# Shaping an antibody against a Rieske protein

The surface we are looking at belongs to a Rieske (2Fe-2S) protein from Alphaproteobacteria: a patch of loops and short stretches of strand, rich in proline, glycine and histidine. It offered an antibody Fv both nonpolar side chains to lean on and backbone groups for hydrogen bonds.

The target sequence: MSAAPAPGTVLGRLDALEDGKGKVMHGGPGGTFVVRSGDEAFAWRNLCPHAGMPLAMPDGRVLVHQGQNIVCPVHGASFDVRSGACTGGPAAGDELTAVPVDVVNGEIIVR

The starting antibody: VH: QITLKESGPTLVKPTQTLTLTCTFSGFSLDTGGVGLSWIRQPPGKALEWLALIRYLDVKVNNPSLKSRLTVTKDTSKNQVVLTMTNMDPVDTATYYCARIIGEEGSDYWGQGTLVTVSS VL: DIQMTQSPSSLSTSVGDRVTITCRASQGINNQVAWYQQKPGKAPKLLIYEASKLHSGVASRFSGSGSGTDFTFTISSLQPEDVATYFCQQRWLIPFTFGQGTKLEIK

Structure prediction before any mutation:
Amino acid sequence: MSAAPAPGTVLGRLDALEDGKGKVMHGGPGGTFVVRSGDEAFAWRNLCPHAGMPLAMPDGRVLVHQGQNIVCPVHGASFDVRSGACTGGPAAGDELTAVPVDVVNGEIIVR
Amino acid sequence: QITLKESGPTLVKPTQTLTLTCTFSGFSLDTGGVGLSWIRQPPGKALEWLALIRYLDVKVNNPSLKSRLTVTKDTSKNQVVLTMTNMDPVDTATYYCARIIGEEGSDYWGQGTLVTVSS
Amino acid sequence: DIQMTQSPSSLSTSVGDRVTITCRASQGINNQVAWYQQKPGKAPKLLIYEASKLHSGVASRFSGSGSGTDFTFTISSLQPEDVATYFCQQRWLIPFTFGQGTKLEIK
């Protein structure tokens, strides 16, 4: 698993993401993915807390339902885009590991 | 009691589109973590996972086939539909739908339907 | 894709014997392996998940073990109704791939 990105790291541009969609944007396999919600971005480590497998598809896409829930394709665990808390499936009581970010001049930057 | 059943054509010509329907009962695709997978088995060969659809309408296709596969659901009818384009004789197989759940995997399967692709 | 290499490809043994089937993954998959039984003309039946956990309603003579890349499926005392083909499946990474199977017969 790649190390968490340091504060100040630029993960990418917000306009590289469609609204309500997510993808891996830093650290390659096992890195960090970002989900866009309007003019906001929420970044998380690409690690399902249930069994430790990556949440993203092999091609880097992160599956998001209606801009609200990130869904792990392997076991079906779902997580709230904004809080990272499990909203359903086998990871009850668990949460995603946050990578806090700000969007500054269209760039997604780690805090 | 959980049941699944595959229905659709048993003979398809090369280049045609296959449409298969899985009708299920005894569970809901709206329950957290629950999904439905499509799996096929060519005669005498290994099983091949094709696609899944999960609650919250999350859909995942086998990357080797992803442009050929579409999975949709109609929860009012307890049905999931697989569409596979540009069929070829190598796609001849028994096609199964199965419930997929959490850490357990594919725990309930339909009886399967043999689809033969020939000219 | 993660390959699952299963051995032996076939096995013939006697009622009451201990049966061992192995699967090797082409990369680490933690404990994310399932084992299925398939009888001729029938759909597979899930027996074991997460390498060692018995699916509900499955007889206790079936068991599994292993982690990482090497996994073992065991029937402690073979029964006549266990004649089938057995498959492993990895559930670590899409696409979920299956072993080629082990055909089990009784002498």
């Amino acid at each position: 698993m790649s190390a968490a990105p340091a504060p100040g790291t630029v993960l990418g541009r917000l306009d590289a993401l469609e609204d309500g969609k997510g993808k891996v944007m830093h650290g390659g396999p096992g890195g960090t993915f970002v989900v866009r919600s309007g003019d906001e971005a929420f970044a998380w480590r690409n690690l399902c807390p249930h069994a430790g497998m990556p949440l993203a598809m092999p091609d880097g896409r992160v599956l998001v339902h209606q801009g609200q829930n990130i869904v792990c394709p392997v076991h079906g665990a779902s997580f709230d885009v904004r809080s990272g808390a499990c909203t359903g499936g086998p990871a009850a009581g668990d949460e995603l590991t946050a990578v806090p970010v700000d969007v500054v001049n269209g760039e997604i930057i780690v805090r | 009691q959980i049941t699944l059943k595959e229905s659709g054509p048993t003979l398809v010509k090369p280049t045609q589109t296959l449409t298969l329907t899985c009708t299920f009962s005894g569970f809901s695709l709206d329950t957290g973590g629950v999904g439905l997978s499509w799996i096929r088995q060519p005669p005498g060969k290994a099983l091949e996972w094709l696609a899944l659809i999960r609650y919250l309408d999350v859909k995942v296709n086998n990357p080797s086939l992803k442009s050929r596969l579409t999975v949709t659901k109609d929860t009012s009818k307890n049905q999931v539909v697989l569409t596979m384009t540009n069929m070829d004789p190598v796609d001849t197989a028994t096609y199964y739908c199965a419930r997929i759940i959490g850490e357990e995997g594919s725990d309930y399967w339909g009886q399967g339907t043999l689809v033969t692709v020939s000219s | 894709d993660i390959q699952m290499t299963q051995s032996p490809s076939s096995l013939s043994t006697s009622v009451g014997d201990r049966v061992t089937i192995t699967c090797r993954a082409s990369q680490g998959i933690n404990n994310q392996v399932a084992w299925y039984q398939q009888k001729p003309g029938k759909a597979p039946k899930l027996l074991i998940y997460e390498a060692s956990k018995l699916h509900s309603g499955v007889a206790s003579r079936f068991s599994g073990s292993g982690s990482g890349t090497d996994f073992t499926f065991t029937i402690s005392s073979l029964q006549p109704e266990d004649v089938a083909t057995y498959f492993c499946q990895q559930r670590w990474l899409i696409p979920f791939t299956f072993g080629q199977g082990t055909k089990l017969e009784i002498k």

Every structure here, and every gain, loss or tie, was computed rather than measured. Numbering runs sequentially along each chain. Antibody residues are marked heavy or light, and all others are the target's. Each design was built on, and compared with, the best so far, which I'll call the working design.

## Heavy p.Gly102Tyr

Heavy p.Gly102Tyr yielded a binder predicted to grip far less firmly than the start. This CDR-H3 glycine had only grazed target His75 and Pro90, and the tyrosine could not be placed reliably. Perhaps there was no room for a ring.

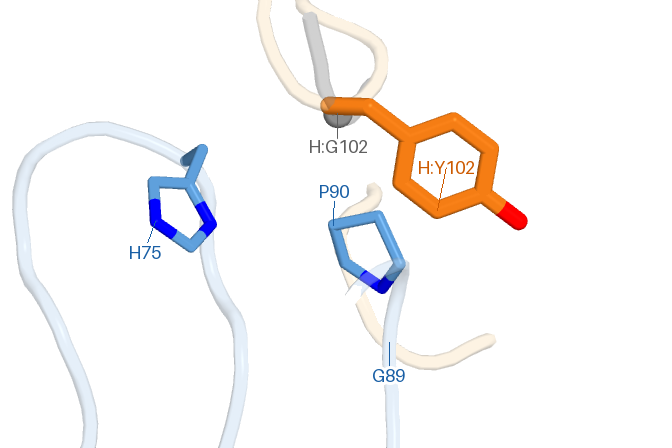
Heavy p.Gly102Tyr near His75, Gly89 and Pro90, with the old side chain gray, the new orange and target residues blue. Throughout, dashed lines are the polar contacts of just the one model drawn; the text counts only contacts that most of the models share.

## Heavy p.Arg54Trp

Heavy p.Arg54Trp was expected to raise affinity greatly, and it entered the working design. In CDR-H2, arginine had hydrogen-bonded to the backbone of target Pro73 and Val74 and rested against His75 and Gly76. Tryptophan kept the Pro73 bond and lay against all four. Its broad, flat ring plausibly covered this loop better than a flexible, charged chain.

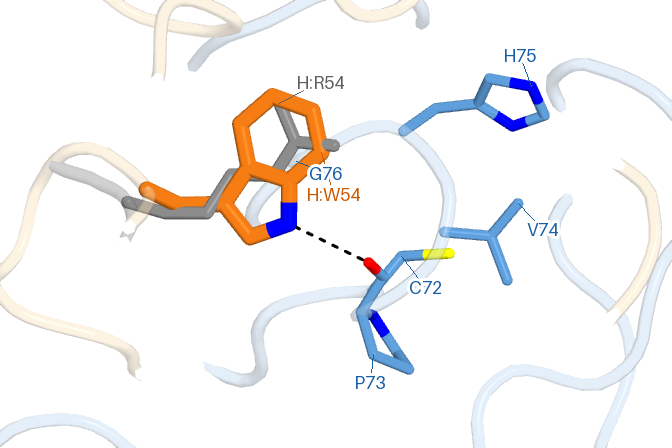
Heavy p.Arg54Trp beside target Cys72 through Gly76.

## Heavy p.Leu52Ile and p.Tyr55Lys

Versus the working design, heavy p.Leu52Ile with p.Tyr55Lys was predicted to be the weaker binder. The tyrosine had hydrogen-bonded to target Ser78 and the backbone of Gly76 and Gly88; lysine merely brushed Thr87. Isoleucine lost the leucine's faint touch on Pro73. I suspect the missing bonds, though neither change was tried alone.

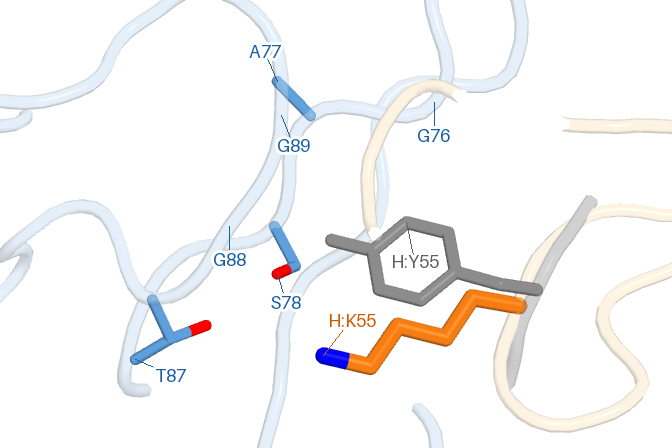
Heavy p.Tyr55Lys near target Gly76, Ser78, Thr87 and Gly88.

## Heavy p.Gly33Thr and light p.Trp92Phe

So here was the deal with heavy p.Gly33Thr plus light p.Trp92Phe: predicted binding stayed about the same. Threonine settled against target Gly89 and Pro90, which glycine had only skimmed. Phenylalanine kept the tryptophan's contacts with Gly52, Met53 and Pro54 but lost Ala51. Neither was kept.

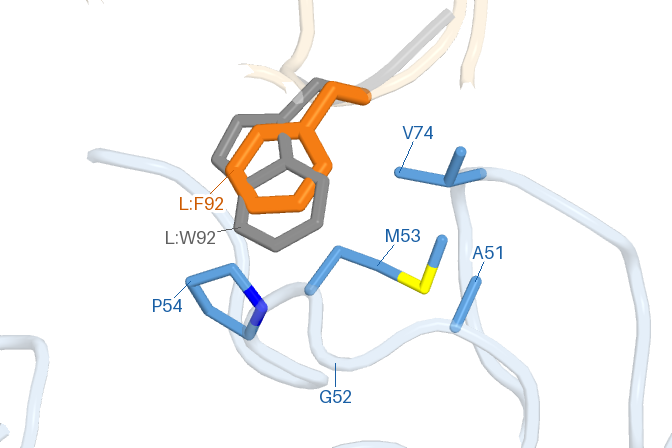
Light p.Trp92Phe beside target Ala51 through Pro54.

## Light p.Arg91Leu

The computed guess was that light p.Arg91Leu weakened binding. This CDR-L3 arginine had used its backbone to hydrogen-bond to target His75, whereas leucine only grazed Met53, Val74 and His75. The arginine side chain may have helped position its loop.

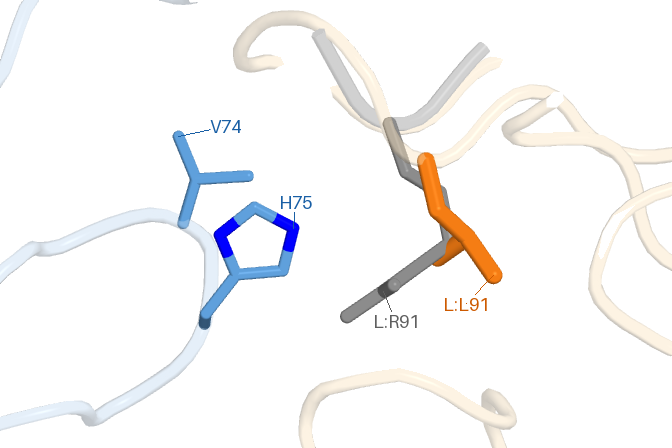
Light p.Arg91Leu near target Val74 and His75.

## Light p.Trp92Ile and p.Leu93Ile

Light p.Trp92Ile with p.Leu93Ile showed reduced predicted binding. Where tryptophan had covered target Ala51 through Pro54, isoleucine reached only Met53, and light position 93 lost its contact with Pro54. The two compact, branched side chains probably left too much of this loop uncovered.

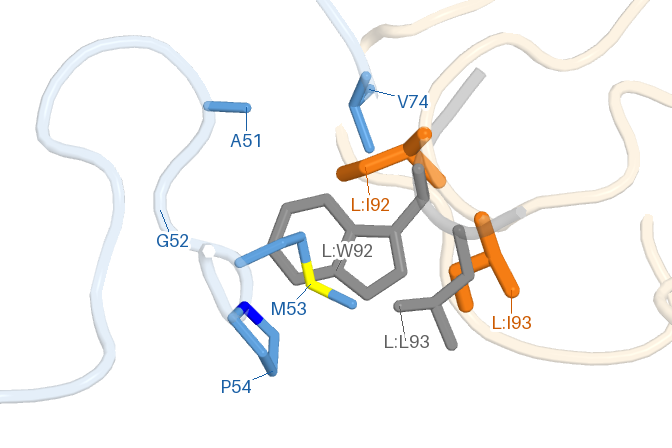
Light p.Trp92Ile and p.Leu93Ile beside target Ala51 through Pro54.

## Light p.Phe96His

Light p.Phe96His gave a binder modelled to grip about as firmly as the working design, and was set aside. Both rings rested on target Val74, suggesting that this contact tolerated some polarity.

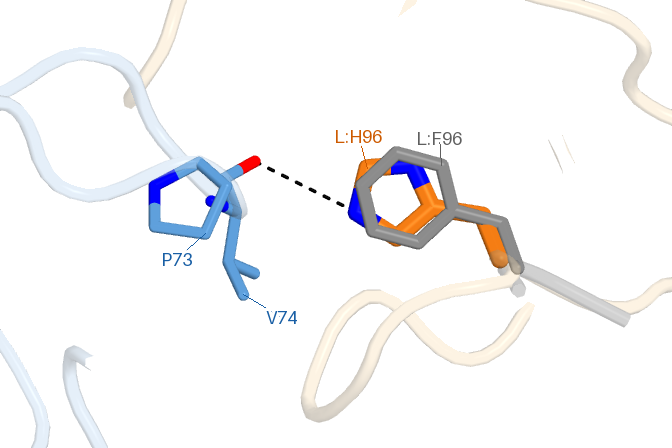
Light p.Phe96His near target Pro73 and Val74.

## Heavy p.Leu56Tyr

Heavy p.Leu56Tyr was expected to leave affinity roughly intact. Both residues leaned on target His65 and Asn69 and hydrogen-bonded to His65 through their own backbone. The ring apparently added little, and leucine stayed.

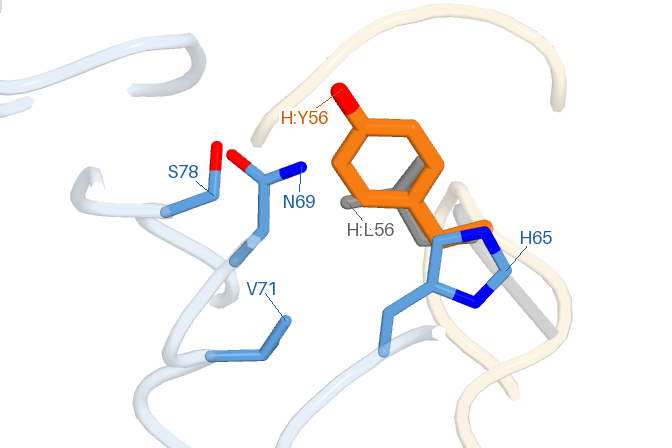
Heavy p.Leu56Tyr near target His65, Asn69 and Val71.

## Heavy p.Val58Leu and p.Glu103Asp

Against the working design, heavy p.Val58Leu with p.Glu103Asp was computed to be the weaker binder. Leucine added target His65 to the valine's contacts with Leu63 and Val71, and aspartate added His50 to the glutamate's contact with Pro90. These gains did not explain the decline.

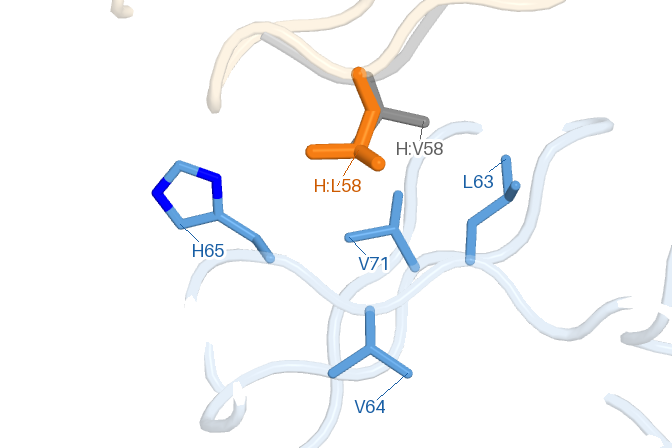
Heavy p.Val58Leu near target Leu63, His65 and Val71.

## Heavy p.Trp54Asn and light p.Ile94Leu

Here was the story with heavy p.Trp54Asn plus light p.Ile94Leu: predicted binding was far worse. Asparagine gave up the bond to target Pro73 and the ring's broad coverage, just brushing Val71 and Gly76. Leucine kept Met57 and traded Pro58 for Pro73. Losing the ring seemed the likelier cause, though the pairing left that open.

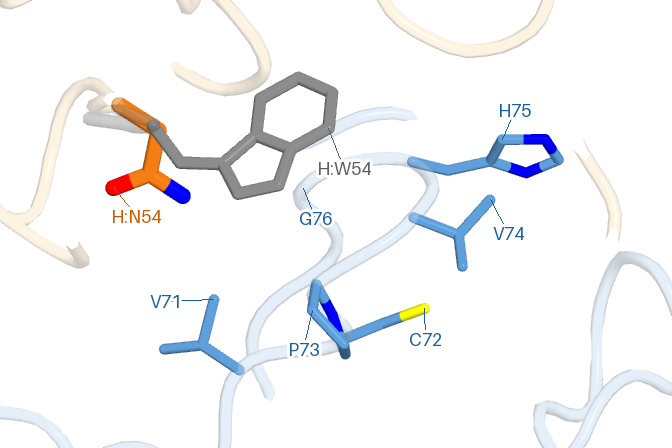
Heavy p.Trp54Asn beside target Val71 through Gly76.

## Heavy p.Gly102Leu

The prediction was that heavy p.Gly102Leu sharply weakened binding. Leucine pressed on target Pro90, which glycine had hardly reached, while heavy Glu103 lost its own contact there. As with tyrosine, bulk may have disturbed the fit of CDR-H3.

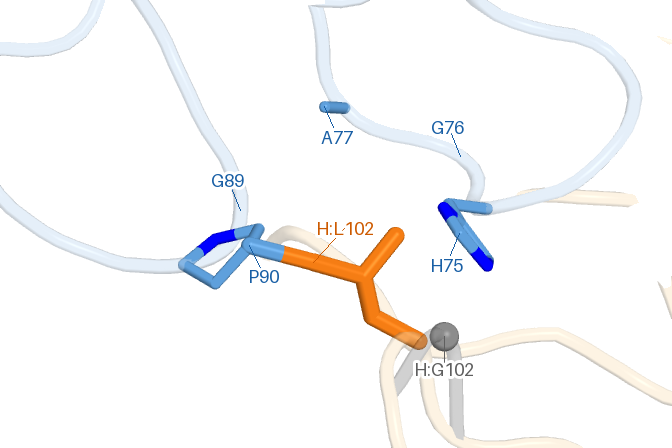
Heavy p.Gly102Leu near target His75 and Pro90.

## Heavy p.Gly32Ser and light p.Phe96Leu

Heavy p.Gly32Ser with light p.Phe96Leu showed improved predicted binding, and both joined the working design. In CDR-H1, serine turned a glancing contact with target Gly89 into a hydrogen bond to its backbone. Leucine sat on Val74 as phenylalanine had. The new bond is a tempting explanation, but either change could have contributed.

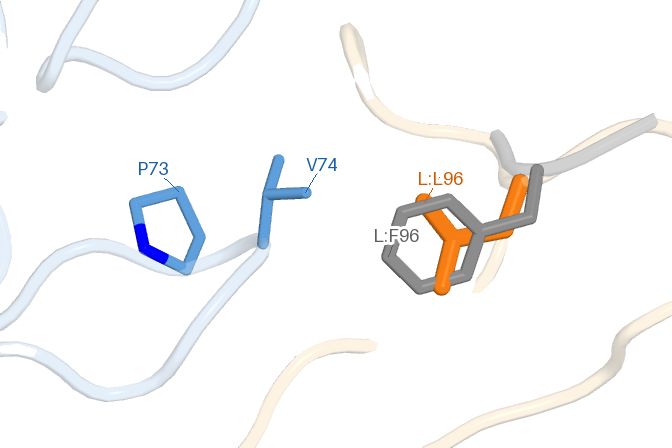
Light p.Phe96Leu near target Pro73 and Val74.

## Heavy p.Leu36Val

Heavy p.Leu36Val produced a binder predicted to hold on about as firmly as the new working design. Neither side chain made lasting contact with the target, and the change was dropped.

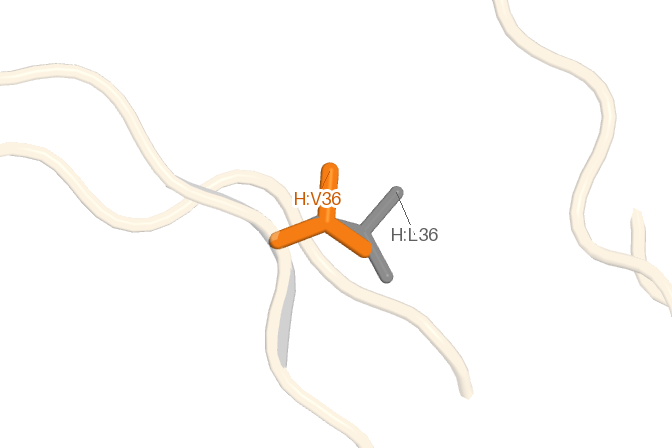
Heavy p.Leu36Val, with no target residue close enough to draw.

## Light p.Gln32Met and p.Glu50Asp

Light p.Gln32Met with p.Glu50Asp was expected to leave affinity about where it was. Methionine kept the glutamine's contacts with target Ala51, Met53 and His75 but lacked its hydrogen bond to His75. Aspartate lost a faint touch on target His50. Neither was carried forward.

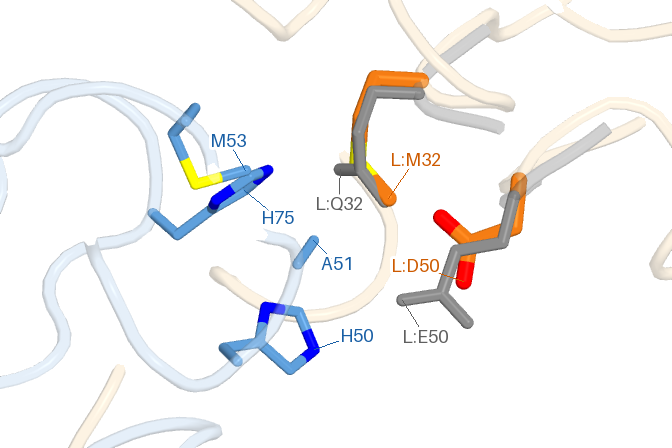
Light p.Gln32Met and p.Glu50Asp near target His50, Ala51, Met53 and His75.

## Light p.Trp92Tyr and p.Leu96Met

Beside the working design, light p.Trp92Tyr with p.Leu96Met was modelled as a roughly equal binder, and was not adopted. Tyrosine lost target Gly52 but still covered Met53 and Pro54, while methionine took over the contact with Val74. Again, a different aromatic ring seemed adequate.

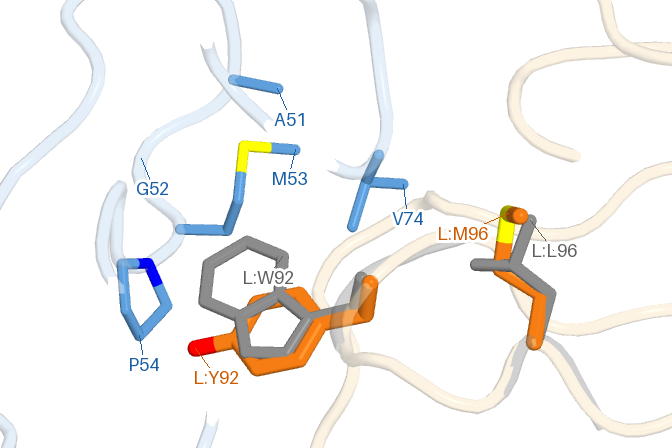
Light p.Trp92Tyr and p.Leu96Met near target Met53, Pro54 and Val74.

## Heavy p.Leu56Ser and p.Val60Tyr

Now take heavy p.Leu56Ser with p.Val60Tyr: predicted binding was much worse. Serine retained the backbone bond to target His65 but lost the leucine's packing against His65 and Asn69. Tyrosine kept the valine's contact with Met57 but lost Pro73, against which heavy Trp54 also stopped packing. One replacement may have been too small, the other too large, or both.

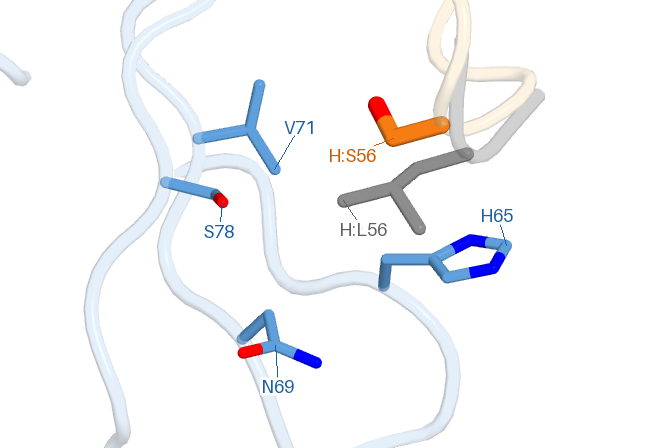
Heavy p.Leu56Ser near target His65, Asn69 and Val71.

## Heavy p.Lys59Met and light p.Leu93Phe

The computed estimate was that heavy p.Lys59Met with light p.Leu93Phe strengthened binding, and both were kept. Methionine, like lysine, scarcely met target Leu63. Phenylalanine reached Pro54 and Pro58, where leucine had met only Pro58. Aromatic rings often stack well on prolines, although this pair did not isolate that effect.

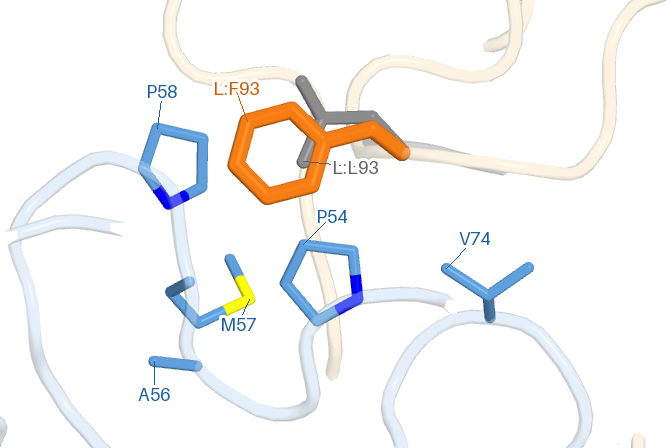
Light p.Leu93Phe near target Pro54 and Pro58.

## Heavy p.Asp57Leu and p.Gly102Ser

Heavy p.Asp57Leu with p.Gly102Ser showed reduced computed binding. Leucine lost the aspartate's slight contact with target His65, while serine pressed against His75 and Pro90, which glycine had grazed. Even a small side chain may have crowded this spot, though the leucine could also have been responsible.

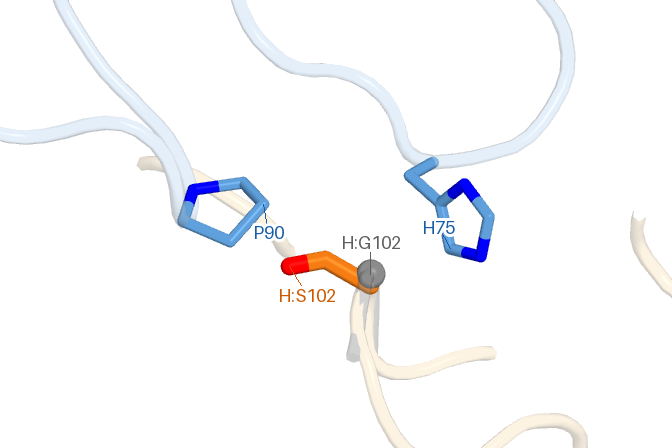
Heavy p.Gly102Ser near target His75 and Pro90.

## The changes carried forward

The best design overall combined heavy p.Gly32Ser, p.Arg54Trp and p.Lys59Met with light p.Leu93Phe and p.Phe96Leu. It was predicted to bind far better than the start, and its interface was modelled with confidence.

Its sequence: VH: QITLKESGPTLVKPTQTLTLTCTFSGFSLDTSGVGLSWIRQPPGKALEWLALIWYLDVMVNNPSLKSRLTVTKDTSKNQVVLTMTNMDPVDTATYYCARIIGEEGSDYWGQGTLVTVSS VL: DIQMTQSPSSLSTSVGDRVTITCRASQGINNQVAWYQQKPGKAPKLLIYEASKLHSGVASRFSGSGSGTDFTFTISSLQPEDVATYFCQQRWFIPLTFGQGTKLEIK

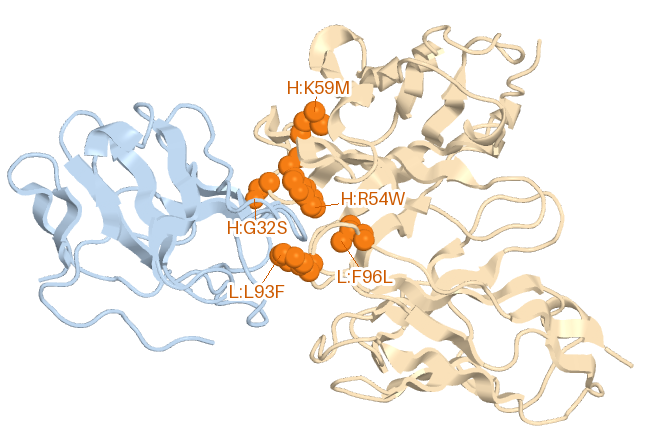
The whole final complex, with the target pale blue, the binder pale orange and side chains that differ from the start as orange spheres.

So what did this target want? Above all, the predictions favored tryptophan at heavy 54, spread across target Pro73 through Gly76. Around it, mostly on the evidence of paired changes, they favored hydrogen-bonding side chains at heavy Ser32 and Tyr55, leucine or tyrosine at heavy 56, and compact valines at heavy 58 and 60. On the light chain they favored arginine at 91 and aromatic rings at 92 and 93, over target Met53, Pro54 and Pro58, while light 96 accepted several side chains against Val74.

They argued against replacing heavy Gly102, especially with anything bulky, and against giving up the rings at heavy 54, heavy 55 or light 92.